# Designing an antibody Fv against cytidine deaminase

The target is cytidine deaminase from Eubacteriales: MTPEELIAAARKAQNNSYSPYSQFKVGAALLTDGGNIYTGVNVENASFGLTVCAERVAIFNAISNGEKDFSAIAITGDHKGYTYPCGACLQVLAEFSPQIKILLTDENDNYQEYYLKDLLPQLFSLENQEVNI

The starting Fv, with each chain numbered sequentially, is: VH: EVQLQESGPSLVKPSQTLSLTCSVTGDSITKYLWNWIRKFPGNKLEYMGYIGKRGYTYYSPSLKSRISITRDTSKNQHYLQLNSVTSEDTATYYCASLKVSLEYLTEYWGQGTTLTVSS VL: DIVMTQSHKFMSTSVGHRVSITCKASQDISFLVAWYQQKPGQSPKLLIYWASYRNTGVPDRFTGSGSGTDFTLTISNVQSEDLADYFCQQMYNYPQTFGGGTKLEIK

This is the structural model for those sequences.
């Protein structure tokens, strides 16, 4: 599967977004090590703390189907500019696949490739829990 | 480079427990999902289960009551245990890692080890 | 479990000919199929994944096609070294089940 094909899966899923409050549709497509693809969309709530991002929906879908190891995730949005995962989504990805490749896309499906560690080092400095023993 | 080698007995009696070892060199076993697959004398392949990068396991439903997959990260080994074997468990057993990534996959197989279950 | 059916257990051909090996899934699995070659005395080798993607080092005479439930591995310009068992495997869910295999014989 090419980066473009994983992005296309995320873009197709995006149409099912429930985003009445932000009007910002987000799609995600998660490639597992076993070779399957799980999609997700953002599901908003009037209480924003209950909103679930597309990335976490895709991850929870994969986990519910018994897959816990991931190789790549693509993230799409319908607004101008690149769509970035939030810190909560990065932390959830790190729980299962800290070496995952992340495809960030713009409105035209141009993409940038990152490893999670490229985005996560700033979050690790905030959590600072690594060394006890 | 990553290399896999299965080891264990070539003969086990009915009702006993089969125990096989997959020894891994060249990288840490915690970076890969490790599958067990067997090939029966009739040339059929069966997916048995896996142990994931973080130690979670999956077992095929047909084997779930009898199978256990474990690992020892300090020895860089993972293990297959199959209880209450019968002659239907006679097969060549493989350990393998198959990781699908963007535009490529990583594939490692052991040589396989043949087990016979016989009185 | 998803059942993968290879309807031909044996196929025979000659060097330079074209052969097609089929695999049918018991449900729609999209393009999530892999093809393996296993030569006598060797471990399985991945040829094709996601229905049509060749693994690194696989000759371009091996092509995969299909989607949904019906999948085909085609070997064009068959060579004597293509004598092997060929298996499909679904990648859709666990257990990632295999087809029954097709033994290719070269005359």
């Amino acid at each position: 599967m090419t980066p473009e094909e994983l992005i296309a899966a995320a873009r197709k899923a995006q149409n099912n977004s429930y985003s009445p409050y932000s009007q910002f549709k987000v799609g995600a497509a998660l490639l597992t090590d076993g070779g399957n693809i799980y999609t997700g969309v953002n599901v908003e709530n009037a209480s924003f703390g209950l909103t679930v991002c597309a990335e976490r929906v895709a991850i929870f879908n994969a986990i519910s189907n018994g897959e816990k190891d991931f190789s790549a995730i693509a993230i799409t949005g319908d607004h101008k500019g690149y769509t970035y995962p939030c810190g909560a989504c990065l932390q959830v990805l790190a729980e299962f696949s800290p070496q995952i490749k992340i495809l960030l896309t713009d409105e035209n499906d141009n993409y940038q490739e990152y490893y999670l560690k490229d985005l996560l080092p700033q979050l690790f400095s905030l959590e600072n829990q690594e060394v006890n023993i | 480079e990553v290399q896999l080698q299965e080891s264990g007995p070539s003969l086990v009696k009915p009702s006993q427990t089969l125990s096989l070892t997959c020894s891994v060199t060249g990288d840490s076993i915690t970076k890969y999902l490790w599958n067990w697959i067997r090939k029966f004398p009739g040339n059929k392949l069966e997916y048995m289960g896996y142990i994931g990068k973080r130690g979670y396991t999956y077992y095929s439903p047909s084997l779930k009551s009898r199978i256990s997959i474990t690992r020892d990260t300090s020895k860089n080994q993972h293990y297959l245990q199959l209880n209450s074997v019968t002659s239907e468990d006679t097969a060549t057993y493989y350990c393998a890692s198959l990781k699908v990534s963007l535009e490529y996959l990583t594939e490692y197989w052991g040589q396989g080890t043949t087990l016979t279950v016989s009185s | 479990d998803i059942v993968m059916t290879q309807s031909h257990k044996f196929m025979s051909t000659s060097v330079g000919h074209r052969v097609s090996i089929t695999c049918k899934a018991s449900q729609d699995i999209s393009f999530l199929v892999a093809w393996y070659q296993q030569k006598p005395g060797q471990s399985p080798k991945l040829l094709i994944y996601w229905a049509s993607y060749r693994n690194t080092g696989v000759p371009d005479r091996f092509t995969g096609s299909g989607s949904g439930t019906d999948f085909t591995l085609t070997i064009s310009n068959v060579q004597s070294e293509d004598l092997a068992d060929y298996f499909c495997q679904q990648m859709y869910n666990y257990p990632q089940t295999f087809g029954g295999g097709t033994k290719l014989e070269i005359k």

All structures and binding effects described here are computed, not measured.

## Design 1

Q: If heavy E103M and light W50L are made, would you expect a stronger or weaker binder?

A: Far weaker, by prediction, so the starting Fv remains the current lead. Heavy E103 in CDR-H3 forms a backbone hydrogen bond with target M1 and rests against T2 and P3. Light W50 in CDR-L2 covers target M1 and L31 and hydrogen-bonds to the G35 backbone, a bond leucine's side chain cannot make. The variant has no reliable pose, and neither mutation can be blamed alone.

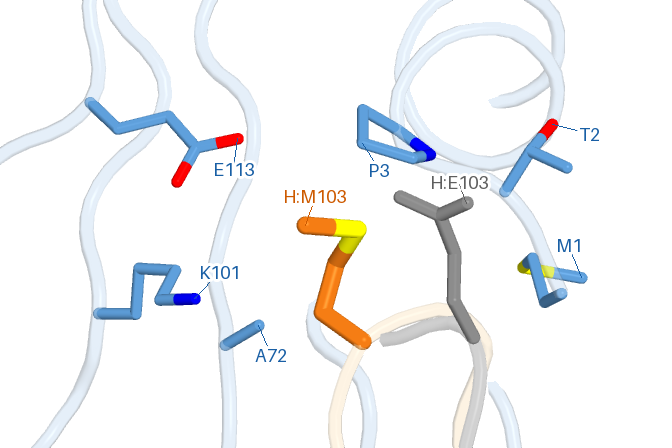
Heavy E103M is overlaid on the earlier pose near target M1, T2 and P3, with the old side chain gray, the new one orange and target residues blue. In every panel, a dashed line is a polar contact in that particular model; the discussion ignores those that don't recur across predictions.

## Design 2

Q: Should the variant with heavy R54K and V100P bind worse than the current lead?

A: Yes, it is predicted to bind far worse, and its placement is uncertain. Heavy R54 in CDR-H2 forms a salt bridge with target E95 and lies against F96, while heavy V100 in CDR-H3 uses its backbone to hydrogen-bond with target D33 and S71. Lysine lacks arginine's broad hydrogen-bonding group and proline has no backbone NH, so either could be costly.

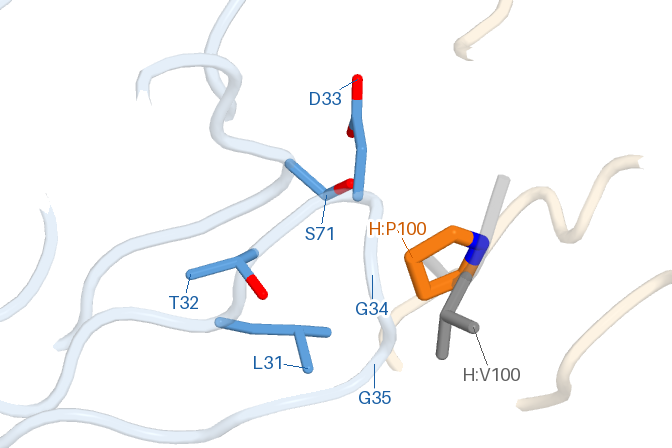
Heavy V100P is shown with target D33, G35 and S71.

## Design 3

Q: Do heavy K53R and R54T give better affinity than the current lead has?

A: No, predicted affinity is much poorer. In the current lead, these CDR-H2 residues pair with target acids, heavy K53 with D33 and heavy R54 with E95. Short, neutral threonine probably forfeits the second pairing, though no dependable structure shows which mutation matters.

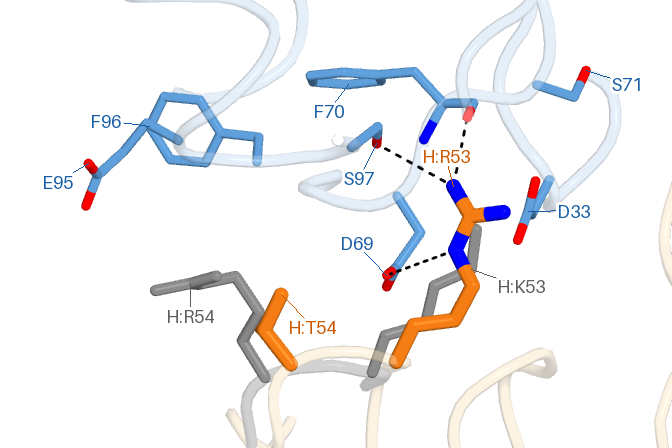
Heavy K53R and R54T appear with target D33, D69, E95 and F96.

## Design 4

Q: How does light Q96F change affinity for the target?

A: It is predicted to lower it sharply. Light Q96 in CDR-L3 hydrogen-bonds to the backbone of target G34. A phenyl ring cannot do that and may crowd the loop, but this is inference, since the variant cannot be placed with confidence.

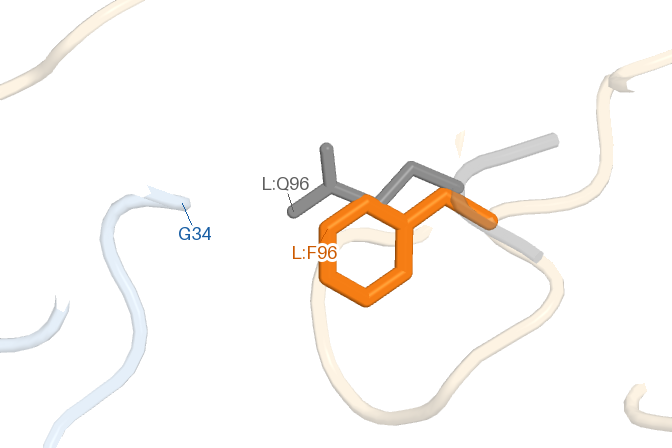
Light Q96F is shown beside target G34.

## Design 5

Q: With heavy S101G and light Y53H, would you call the result a stronger or weaker binder?

A: Stronger, as modelled, and both mutations enter the current lead. Heavy position 101 in CDR-H3 only grazes target M1, L31 and S71, before and after. Light Y53 in CDR-L2 leans on target M1 and hydrogen-bonds to E5, whereas histidine just brushes E5 here. Meanwhile, heavy L102 trades target P3 for K101. These contacts do not explain the gain.

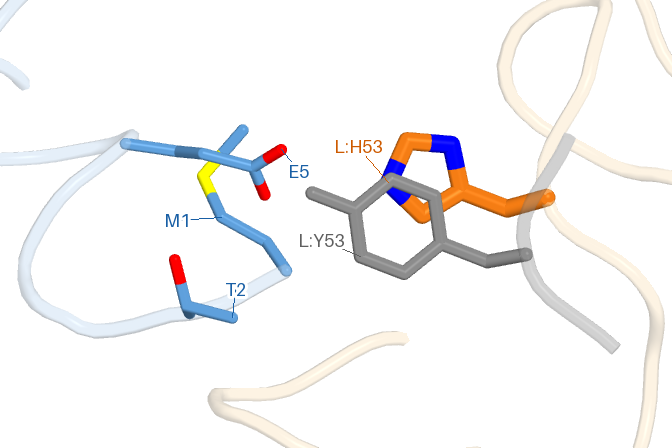
Light Y53H is drawn with target M1, T2 and E5.

## Design 6

Q: Should the heavy L33R variant bind worse than the current lead?

A: No, it is expected to bind about the same, and the current lead keeps leucine. Heavy L33 in CDR-H1 hardly reaches target D69. Arginine forms a salt bridge with target E67, which also gains a hydrogen bond from light Y94. The cost of taking these charges out of water may offset the new bonds.

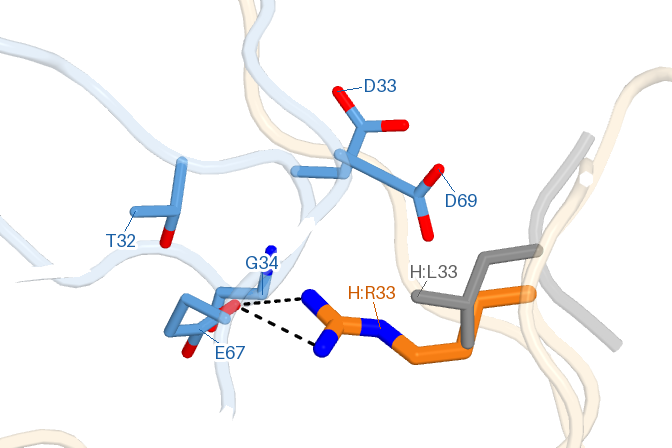
Heavy L33R appears with target D33, E67 and D69.

## Design 7

Q: Do heavy Y56N and light Y94P improve on the current lead's affinity?

A: No, computed affinity is far poorer, and no trustworthy pose emerges. Heavy Y56 in CDR-H2 lies against target K68, and light Y94 in CDR-L3 against target E67. Both replacements remove a ring that can cover a long side chain, and proline may also reshape its loop.

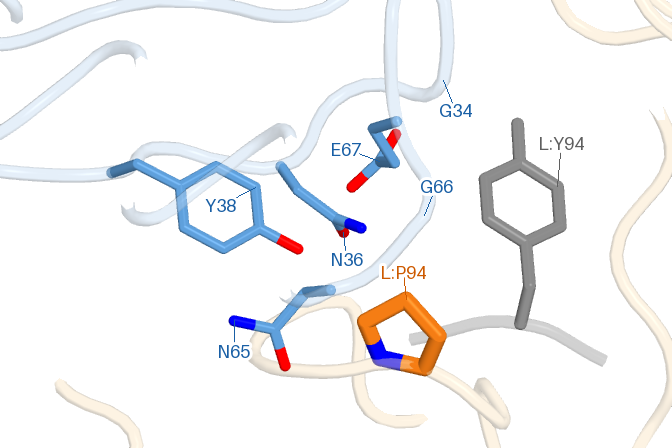
Light Y94P is shown with target N65, G66 and E67.

## Design 8

Q: How do heavy G101E and light N55S change affinity?

A: They are predicted to raise it, and both join the current lead. Heavy E101 only skims target L31 and S71, much as glycine does, and light position 55 in CDR-L2 makes no lasting contact either way.

The changes lie elsewhere. Heavy L33 settles against target D33, heavy L98 meets target G34, and heavy R54 gains a salt bridge with target D69. In exchange, heavy K53 releases target D69 and heavy V100 loses its backbone bond to target D33. This suggests an indirect shift of the loops, which either mutation could cause.

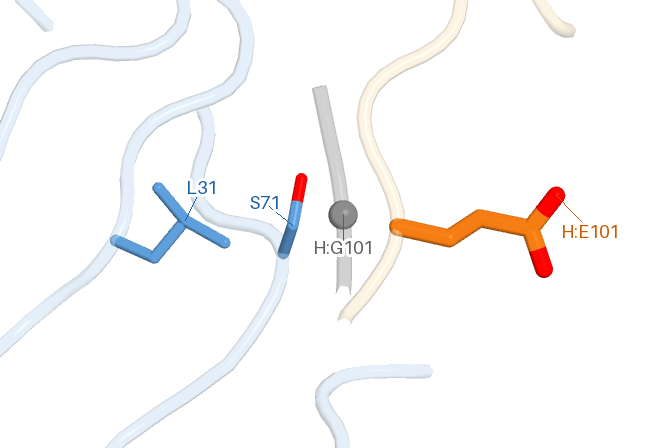
Heavy G101E is drawn beside target L31 and S71.

## Design 9

Q: If light H53Y is made, would you expect a stronger or weaker binder?

A: Weaker, by prediction, so histidine stays. In the current lead, light H53 hydrogen-bonds to target E5, and tyrosine does too. However, the heavy-chain contact gains and losses of design 8 are reversed. The smaller ring may allow a better seating of the whole Fv.

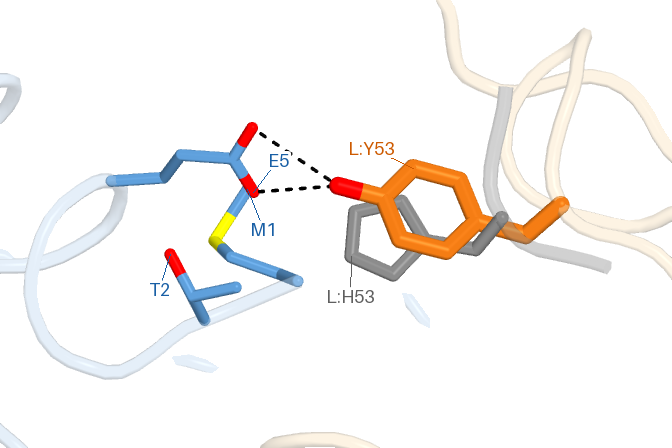
Light H53Y appears with target M1, T2 and E5.

## Design 10

Q: Should the variant with heavy Y56A and light F31Y bind worse than the current lead?

A: Yes, far worse in the prediction. Alanine removes the ring that heavy Y56 lays against target K68. Light F31 in CDR-L1 touches target M1 and I37, a hydrophobic patch that may not welcome a hydroxyl. The variant's pose is unresolved, and the two effects cannot be separated.

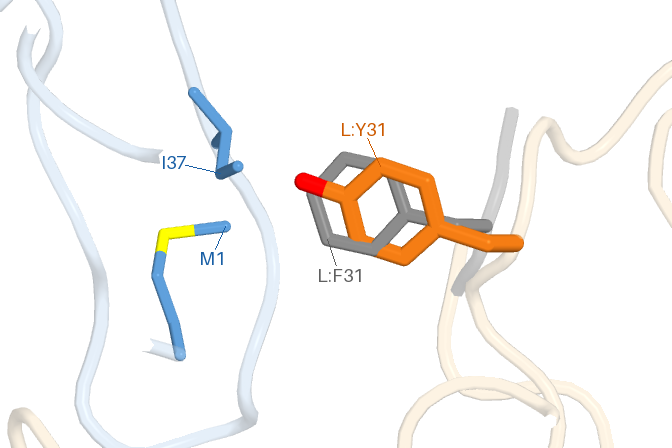
Light F31Y is shown with target M1 and I37.

## Design 11

Q: Does light N93S give better affinity than the current lead has?

A: No, predicted affinity is about equal, and the mutation is not kept. Both small polar residues make only glancing contact with target N36 from CDR-L3, so little seems to be at stake.

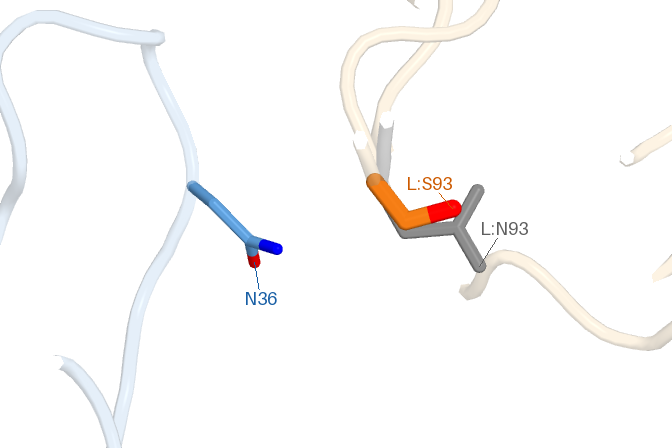
Light N93S is drawn beside target N36.

## Design 12

Q: How do heavy K53M and R54Q change affinity?

A: They are expected to lower it greatly. Heavy K53 forms a salt bridge with target D33, which methionine scarcely touches. Heavy R54 pairs with target D69 and hydrogen-bonds to the backbones of K68, E95 and F96, whereas glutamine merely rests on target P98. Other contacts shift too, but losing both positive charges beside these acids is the likeliest cause.

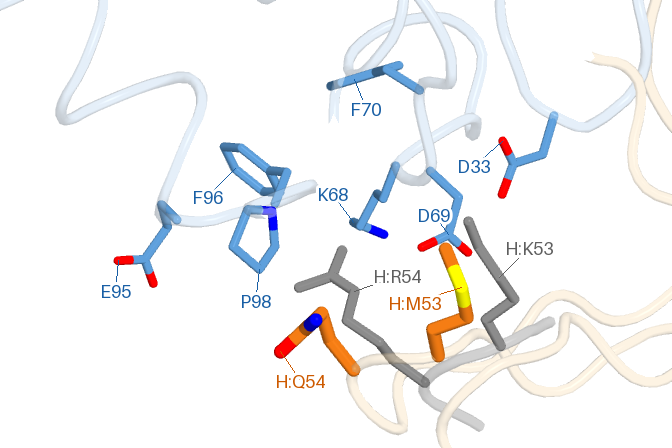
Heavy K53M and R54Q appear with target D33, D69, E95, F96 and P98.

## Design 13

Q: With light L32F and Y94S, would you call the result a stronger or weaker binder?

A: Much weaker, as computed, with no convincing placement on the target. Light L32 in CDR-L1 lightly brushes target G35 and I37, where phenylalanine may not fit. Serine removes the ring that light Y94 sets against target E67. Design 7 also loses this ring, but neither design isolates its effect.

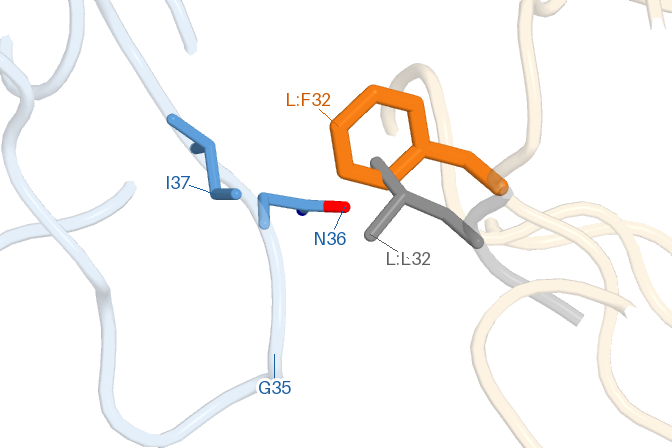
Light L32F is shown with target G35, N36 and I37.

## Design 14

Q: Should the variant with light H53D and Y92K bind worse than the current lead?

A: Yes, it is predicted to bind worse. Aspartate loses the hydrogen bond from light H53 to target E5, plausibly because it is short and shares the glutamate's charge. Light position 92 in CDR-L3 bonds to target N36 through its backbone, and lysine preserves this. The heavy-chain contacts gained in design 8 also disappear.

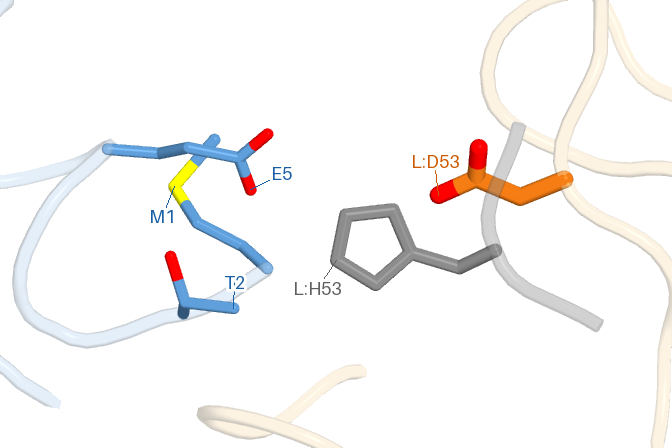
Light H53D is drawn with target M1, T2 and E5.

## Design 15

Q: Does heavy L33R, made on the current lead, give better affinity?

A: Yes, predicted affinity is far better, and this becomes the current lead. Arginine keeps leucine's packing against target D33 and adds a salt bridge to E67, while light Y94 gains a hydrogen bond to that same glutamate.

The mutation makes little difference in design 6, which lacks heavy E101 and light S55. That pair may seat the loops so that arginine can both pack and pair its charge. A mutation's value can depend on its background.

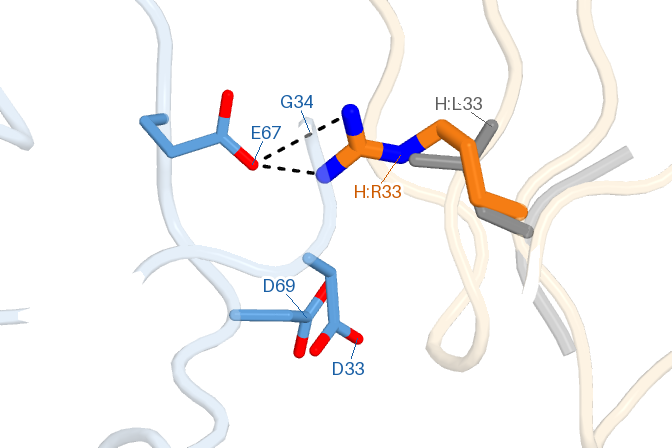
Heavy L33R is shown with target D33, G34, E67 and D69.

## Design 16

Q: How does heavy L102I change affinity?

A: It lowers it steeply, as modelled, so leucine stays. Heavy L102 in CDR-H3 nestles among target P3, A72, K101 and L103. Isoleucine loses target L103 and picks up M1 and L6, while light L32 loses target I37. Branching nearer the backbone may spoil the fit, though the contacts hardly explain so large a drop.

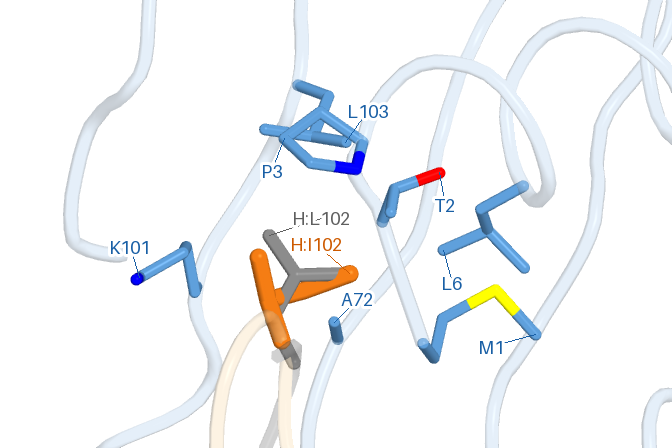
Heavy L102I appears with target P3, L6, A72, K101 and L103.

## What the target wants

Design 15 is the best overall and is predicted to bind far better than the start. It carries heavy L33R and S101E with light Y53H and N55S: VH: EVQLQESGPSLVKPSQTLSLTCSVTGDSITKYRWNWIRKFPGNKLEYMGYIGKRGYTYYSPSLKSRISITRDTSKNQHYLQLNSVTSEDTATYYCASLKVELEYLTEYWGQGTTLTVSS VL: DIVMTQSHKFMSTSVGHRVSITCKASQDISFLVAWYQQKPGQSPKLLIYWASHRSTGVPDRFTGSGSGTDFTLTISNVQSEDLADYFCQQMYNYPQTFGGGTKLEIK

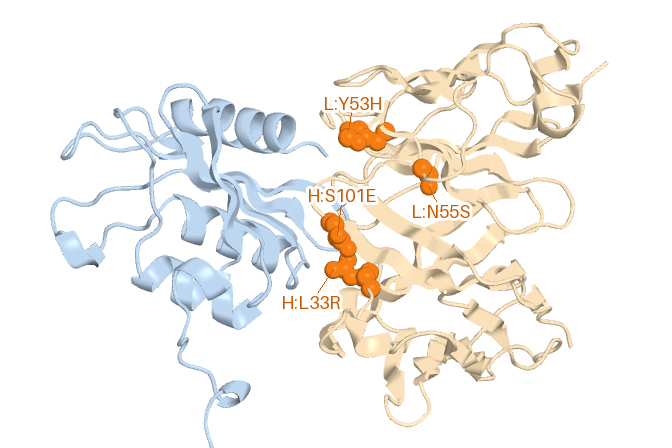
The final complex shows the target in pale blue and the binder in pale orange, with side chains that differ from the start as orange spheres.

The predictions favor positive side chains at heavy 33, 53 and 54, facing target E67, D33 and D69, with heavy R33 paying off once heavy E101 and light S55 are present. Single mutations favor leucine at heavy 102 for the pocket around target A72, histidine at light 53 beside target E5, and glutamine at light 96 for the target G34 backbone.

Paired mutations suggest, less certainly, keeping heavy V100 and E103 and the aromatic rings of heavy Y56 and light F31, W50 and Y94. The predictions argue against neutralizing heavy 53 and 54 together, putting isoleucine at heavy 102 or phenylalanine at light 96, and probably placing an acid next to target E5.